Student: A lysine stands at the edge of a leucine-rich patch on this target, a four-helix bundle protein from Veillonellaceae. How does the binder, a nanobody, meet that surface?

The target is: MDHKDLIVWQKAILLTQVIYSLTKQFPRDEVFGLTNQIRRAVISVPSNIAEGFNRGSDKEFIYFLKVAKGSAAEVETQLIISKKLNYINDDDVKPALDLYNEIVRMLGTLIIKIEKKLERKADL

The starting design is: QVQLQESGGGSVQAGGSLRLSCVASGSIPSILLTDWYRQAPGKQRELVAGIFSNGIISYGDFVKGRFTISRDNAKNTVYLQMDSLKPEDTAVYYCAAYIRGPSGLILKYWGHGTQVTVSS

Predicted starting complex, target first:
Amino acid sequence: MDHKDLIVWQKAILLTQVIYSLTKQFPRDEVFGLTNQIRRAVISVPSNIAEGFNRGSDKEFIYFLKVAKGSAAEVETQLIISKKLNYINDDDVKPALDLYNEIVRMLGTLIIKIEKKLERKADL
Amino acid sequence: QVQLQESGGGSVQAGGSLRLSCVASGSIPSILLTDWYRQAPGKQRELVAGIFSNGIISYGDFVKGRFTISRDNAKNTVYLQMDSLKPEDTAVYYCAAYIRGPSGLILKYWGHGTQVTVSS
Repeated sequence: MDHKDLIVWQKAILLTQVIYSLTKQFPRDEVFGLTNQIRRAVISVPSNIAEGFNRGSDKEFIYFLKVAKGSAAEVETQLIISKKLNYINDDDVKPALDLYNEIVRMLGTLIIKIEKKLERKADL
Repeated sequence: QVQLQESGGGSVQAGGSLRLSCVASGSIPSILLTDWYRQAPGKQRELVAGIFSNGIISYGDFVKGRFTISRDNAKNTVYLQMDSLKPEDTAVYYCAAYIRGPSGLILKYWGHGTQVTVSS
């Protein structure tokens, strides 16, 4: 099984594409500010999923999934900031927020599933 | 201008089957993901199935092999085959799609919904 077969990874790649398309409309004076920050945060989401998957231990996978979840929350925060600064409107931000919510739910479910697997092994 | 139109809803007895269609029309440079959602009265909208442009398919956990998503590119249509229907499947079913427009901006478009009613 490859990390590219993970649905959560596929959704994170789509979120990255959505964020890059959206941030093209940000003011040019944000290139080294908010534009750079949100793009770095969103890339980290699929990157950490892939890294955790490929490290080969359940403990490491949980660690990187939690880092990915943190990066996703950073993206959400920066989208909220972007909307309050009037760089984007509600209709433009909604596709990203929908993906964010789905990704966080999938990451949470996956983390809990692996944690329960580790608990059962420790009881043996 | 992109429009999504669902069809194929209706009433069936438990154990029956329905095939929903989602037809995309308008200026459609590329579709990145097409999803089916459903919403029962008093409940939140939930993801049923999705098909990515690369052909990867996902299903909600409640599907348990009863539904199949597929795509006919010649007709710009995504299908949801629903078998072994249960009264709990009663809902308005919506299709949605992430579409990259000519400017490169990716937006999410929604259909108007089609009612599915499953009688016990």

Tutor: Every structure here is computed, and every outcome comes from comparing predicted interfaces, with nothing measured. Numbering is sequential along each chain, without an antibody scheme.

That lysine, target Lys11, forms a salt bridge with binder Asp35 in CDR1, while binder Leu32 and Leu33 rest on target Leu14. CDR2 covers target Ile7, Gln10 and Lys11. CDR3 follows the same helix as far as Leu22 and reaches across to target Pro95, Asp98 and Leu99.

Student: What does L105I/I106P/L107I do in the first trial?

Tutor: It is predicted to impair binding severely. In the starting CDR3, Leu105 touches target Leu22, and Ile106 lies against target Gln17, Val18 and Ser21, with a backbone hydrogen bond to that serine. The variant cannot be placed reliably. Proline restricts the backbone and lacks an amide hydrogen, so it is a suspect, but the three replacements are not separated.

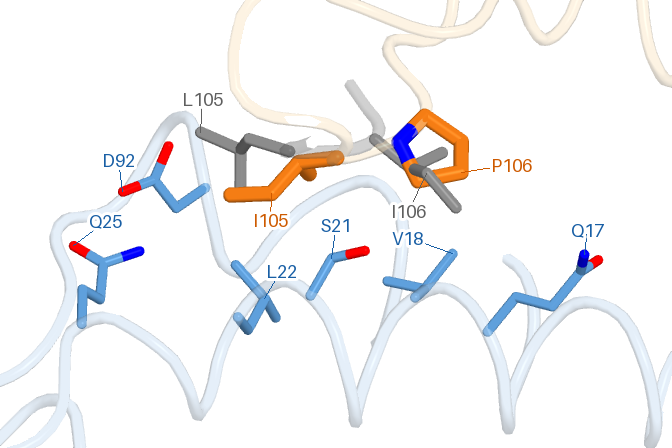
I106P and L105I near target Gln17, Val18, Ser21 and Leu22, with old side chains gray, new ones orange and target residues blue. Only one of the repeated predictions is pictured each time, with dashes for its possible hydrogen bonds; a bond that most other predictions lack is treated as absent in the text.

Student: And L33P/I57L?

Tutor: This is a far poorer predicted binder than the start, with no dependable docking. Binder Leu33 originally sits on target Leu14, whereas Ile57 in CDR2 only grazes target Ile7. Proline may distort CDR1 where it meets the patch, though either replacement could contribute.

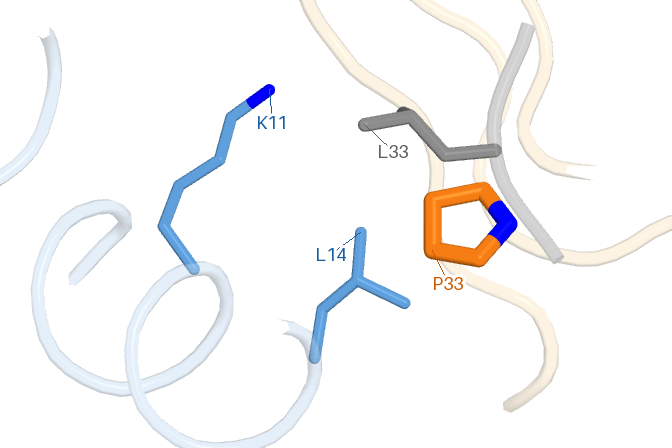
L33P beside target Lys11 and Leu14.

Student: What about I106Y alone?

Tutor: It is expected to hurt greatly. Isoleucine fits against target Gln17, Val18 and Ser21, and with tyrosine no convincing complex emerges. The long, rigid aromatic side chain probably cannot fit where the binder's backbone runs so close to the helix.

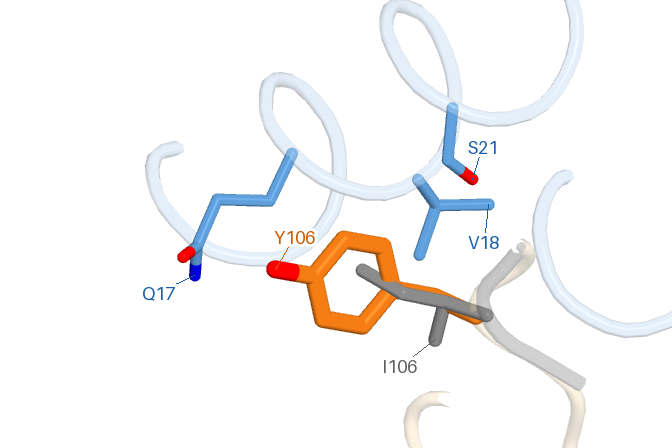
I106Y laid onto the earlier design's pose, by target Gln17, Val18 and Ser21.

Student: How does S58Y/R100S/I106H fare?

Tutor: It is a much poorer predicted binder, so the start remains the running best. Binder Ser58 originally touches target Ile7, and binder Arg100 skims target Gln17. The variant's position is too uncertain to give new contacts. Histidine puts another ring at binder position 106, which may repeat tyrosine's problem, although the other replacements cannot be cleared.

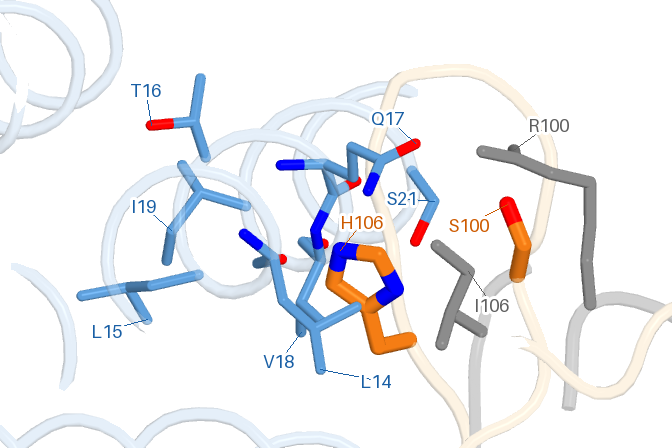
I106H and R100S overlaid on the earlier pose, near target Leu14, Gln17, Val18 and Ser21.

Student: What happens with K108R?

Tutor: It is predicted to improve binding and becomes the running best. Lys108 in CDR3 touches target Pro95 and pairs with target Asp98. Arginine keeps both contacts and adds a salt bridge to target Glu102, plausibly because its broad guanidinium group can span two acids. Meanwhile, binder Asp35 loses its bridge to target Lys11 but also escapes the like charge of Glu102.

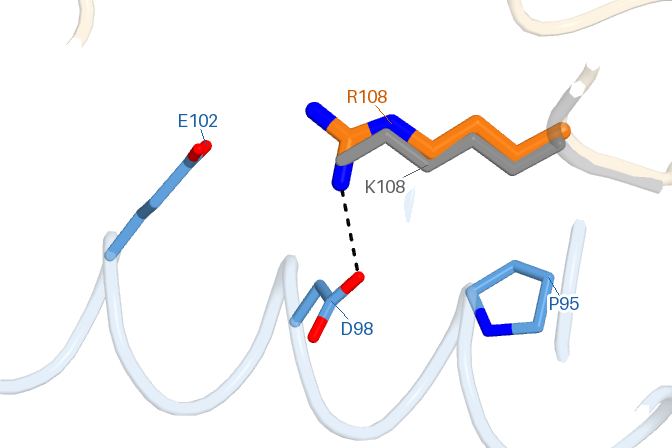
K108R with target Pro95, Asp98 and Glu102.

Student: And F52I on that design?

Tutor: That replacement is expected to hurt badly and is dropped. In the running best, Phe52 of CDR2 spreads over target Ile7, Gln10 and Lys11, while isoleucine reaches only Gln10. A broad ring seems to cover neighboring helical turns in a way the smaller branched chain cannot. Binder Asp35 also returns close to the negative charge of target Glu102.

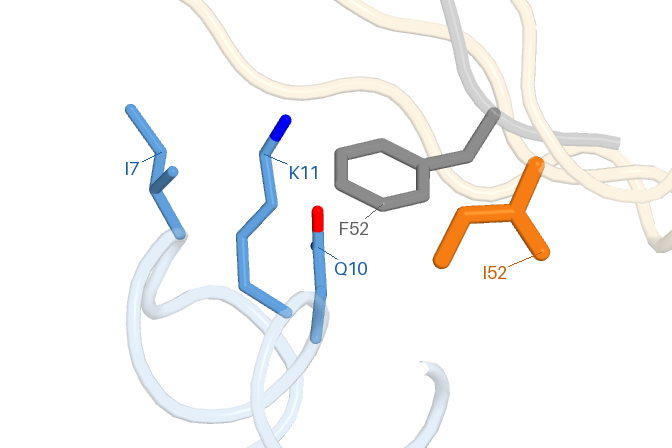
F52I facing target Ile7, Gln10 and Lys11.

Student: What comes of S58W/Y98W?

Tutor: The pair gives a far better predicted binder, and both replacements carry forward. Binder Trp58 touches target Ile7, as serine does. Trp98 in CDR3 keeps tyrosine's contacts with target Leu14, Val18, Pro95 and Leu99, but gives up a hydrogen bond to the Pro95 backbone. The larger rings may bury more nonpolar surface, though neither earns the credit alone.

Other contacts shift too. Target Lys11 gains binder Leu33 and regains its bridge to Asp35 while losing Phe52. Binder Asn54 and Arg108 let go of target Gln10 and Pro95, respectively.

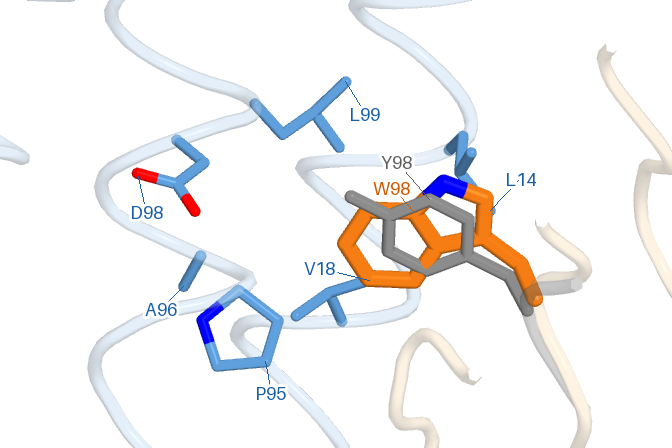
Y98W among target Leu14, Val18, Pro95 and Leu99.

Student: How about D35N/I106V/L107F?

Tutor: This trial is predicted to impair binding sharply. Neutral Asn35 in the binder cannot keep the salt bridge to target Lys11. Binder Val106 holds only target Val18, losing Gln17, Ser21 and the backbone hydrogen bond, and binder Phe107 gives up leucine's contact with target Asp92. The damage may come from loosening both ends of the site at once.

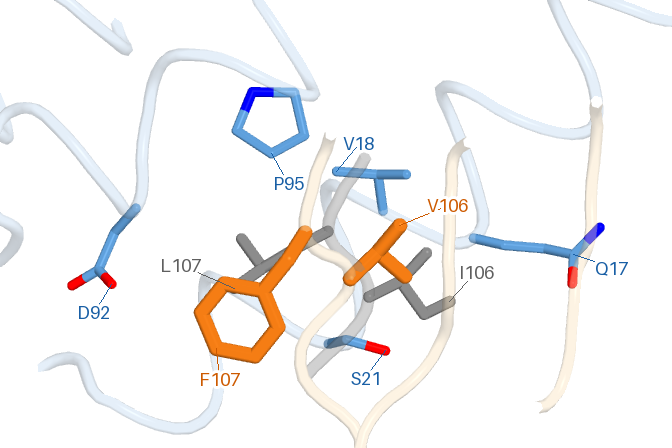
I106V and L107F near target Gln17, Val18, Ser21, Asp92 and Pro95.

Student: What does D35E/I57L/W58N do?

Tutor: It is expected to help, and this becomes the running best. Binder Glu35 keeps the bridge to target Lys11, still near the like charge of target Glu102. Binder Asn58 stays on target Ile7, which Leu57 just brushes. Binder Phe52 returns to Lys11, and Asn54 again hydrogen-bonds to target Gln10.

Against that, binder Tyr37 and Arg108 lose their bonds to Glu102, and binder Asp61 loses a bridge to target Lys113. Glutamate's extra reach may let CDR2 settle better, but the contacts do not single out a cause.

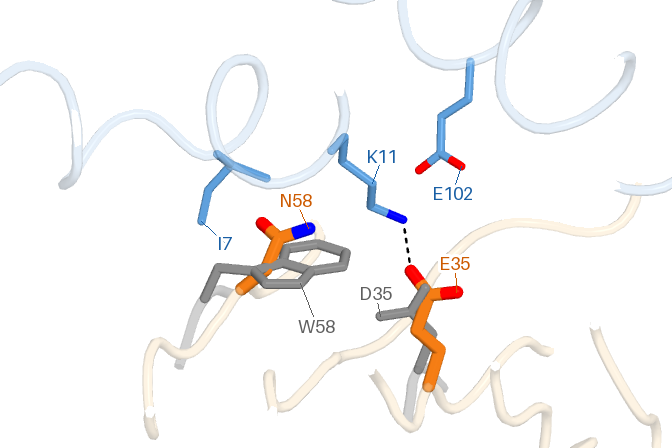
D35E and W58N with target Ile7, Lys11 and Glu102.

Student: And L32S/R108L?

Tutor: The result is a poorer predicted binder. Leu32 in CDR1 leans on target Leu14, which the small, polar serine hardly reaches. Leucine at binder position 108 touches target Pro95 but forfeits the salt bridge to target Asp98. Lost nonpolar cover and lost charge pairing could each matter.

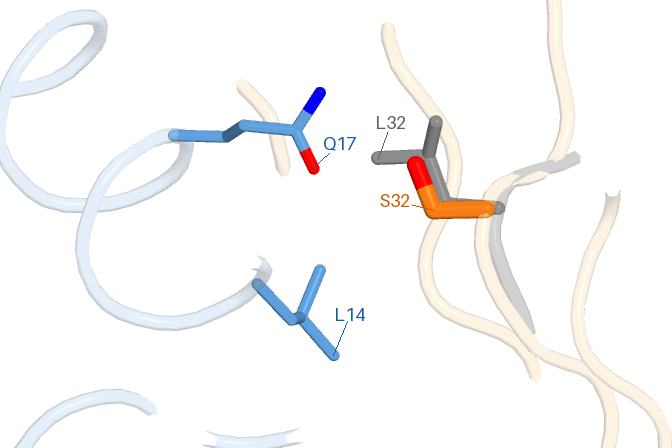
L32S beside target Leu14 and Gln17.

Student: What is the outcome of L33Q/W98I/G104N?

Tutor: It is expected to hurt a great deal, and no trustworthy bound arrangement appears. In the running best, binder Leu33 and Trp98 converge on target Leu14, while binder Gly104 lightly meets target Ser21. Making the first polar and the second smaller plausibly uncovers the hydrophobic center. Losing glycine's flexibility could also strain CDR3.

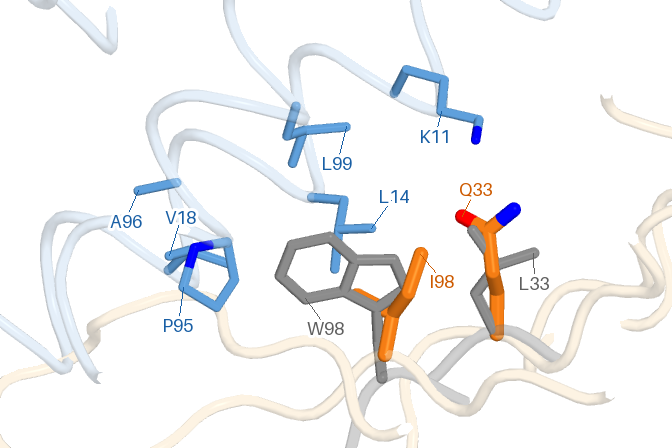
W98I and L33Q placed on the earlier pose, with target Lys11, Leu14, Val18, Pro95 and Leu99.

Student: What does I106P do by itself?

Tutor: It is predicted to impair binding heavily. Proline still touches target Gln17 and Val18, but both the packing and the backbone hydrogen bond with Ser21 disappear, consistent with its missing amide hydrogen. The effect spreads: binder Leu33 leaves target Lys11 and Leu14, and binder Leu107 leaves target Asp92. New bonds from binder Arg100 to Gln17 and from Arg108 to target Glu102 evidently do not compensate.

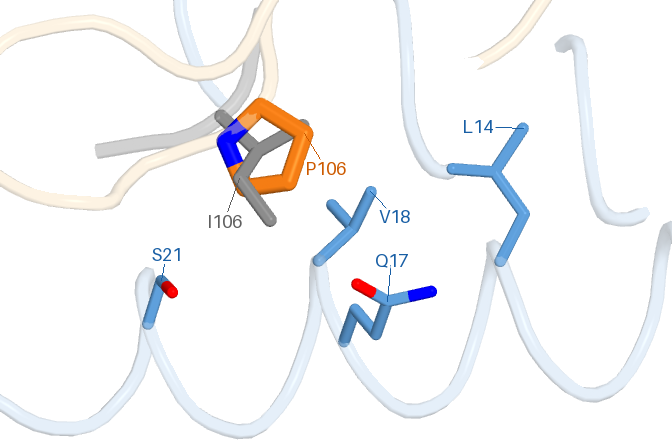
I106P against target Leu14, Gln17, Val18 and Ser21.

Student: How does I56Y/L107I compare?

Tutor: It is a poorer predicted binder than the running best. Tyr56 in CDR2 keeps isoleucine's contact with target Gln10 and adds target Lys4 and Asp5, hydrogen-bonding to the latter. Binder Ile107, however, only skims target Asp92, where leucine makes firm contact. Branching near the backbone may disturb CDR3, or the new polar contacts may not repay the water they displace.

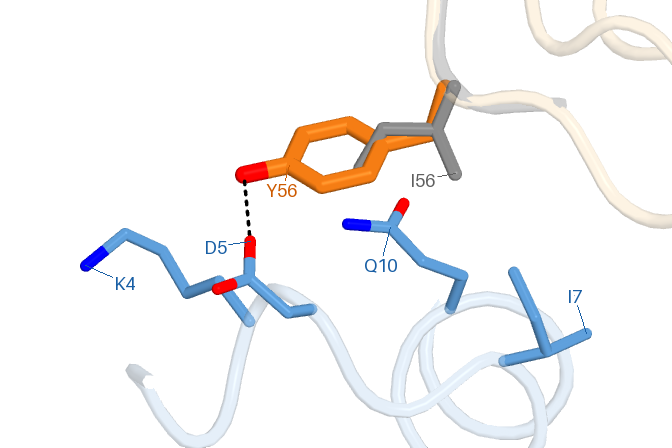
I56Y near target Lys4, Asp5, Ile7 and Gln10.

Student: What about the reversal W98Y?

Tutor: Predicted binding is about unchanged, and tryptophan stays. Tyrosine still covers target Leu14, Pro95 and Leu99, losing Val18, while binder Arg108 picks up Pro95. Either ring seems adequate in this setting, which cautions against crediting the earlier paired gain to binder Trp98 alone.

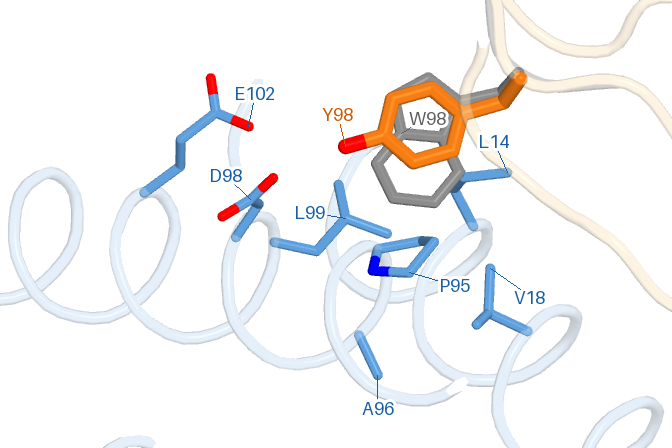
W98Y among target Leu14, Val18, Pro95 and Leu99.

Student: And G104E/L107D/R108D?

Tutor: Together they are expected to hurt severely, leaving the binder without a credible placement. Binder Leu107 and Arg108 normally face target Asp92 and Asp98, so aspartates there would set acid against acid and remove a salt bridge. Repulsion is a likely explanation, though replacing binder Gly104, near target Ser21, may also alter the loop.

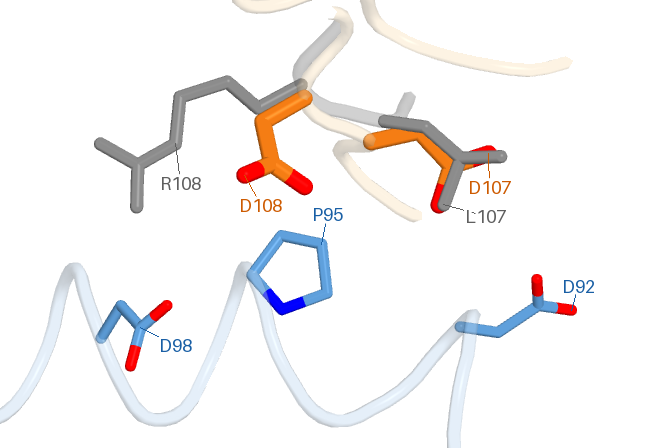
R108D and L107D superimposed on the earlier pose, by target Asp92, Pro95 and Asp98.

Student: What follows from N58F?

Tutor: It is a roughly equal predicted binder, so asparagine is retained. Phenylalanine keeps the contact with target Ile7 and adds Lys11, while binder Leu33 loses Lys11 and binder Arg108 gains a bridge to target Glu102. This CDR2 position appears to tolerate quite different side chains.

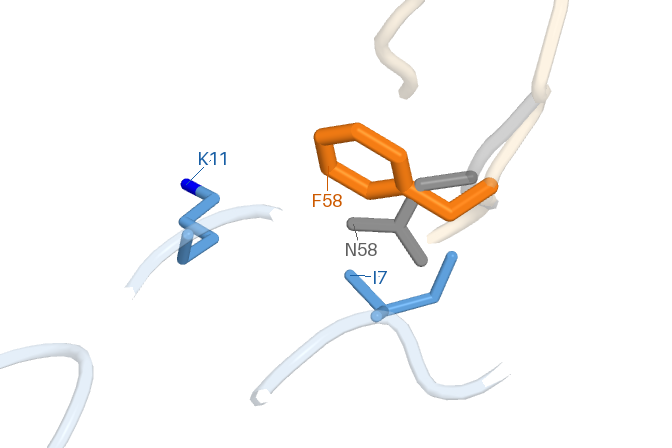
N58F beside target Ile7 and Lys11.

Student: Which design is best overall?

Tutor: The one carrying D35E/I57L/S58N/Y98W/K108R, a far better predicted binder than the start, with a confidently modelled interface.

Its sequence is: QVQLQESGGGSVQAGGSLRLSCVASGSIPSILLTEWYRQAPGKQRELVAGIFSNGILNYGDFVKGRFTISRDNAKNTVYLQMDSLKPEDTAVYYCAAWIRGPSGLILRYWGHGTQVTVSS

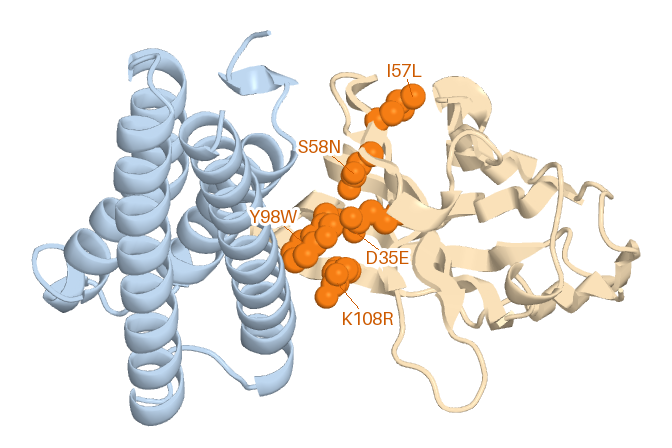
The whole final complex, with the target pale blue, the binder pale orange and side chains that differ from the start as orange spheres.

Student: So what does this target want from a binder?

Tutor: The predictions favor nonpolar cover over target Leu14, Val18, Pro95 and Leu99, supplied by binder Leu32, Leu33 and either tryptophan or tyrosine at position 98. Single replacements give the clearest support to binder Phe52, whose ring spans target Gln10 and Lys11, and to binder Ile106, which fits against target Gln17 and Val18 while its backbone bonds to Ser21.

Around that center, they favor complementary charges: an acid at binder position 35 for target Lys11, and arginine at binder position 108 for target Asp98. Binder position 58 is permissive, while leucine is the safest choice at 107, though it is never replaced alone.

They disfavor proline or a bulky ring at binder position 106 and trading the ring at 52 for a smaller branched chain. With less certainty, because those replacements come in groups, they also argue against polar residues over target Leu14 and acids facing target Asp92 and Asp98.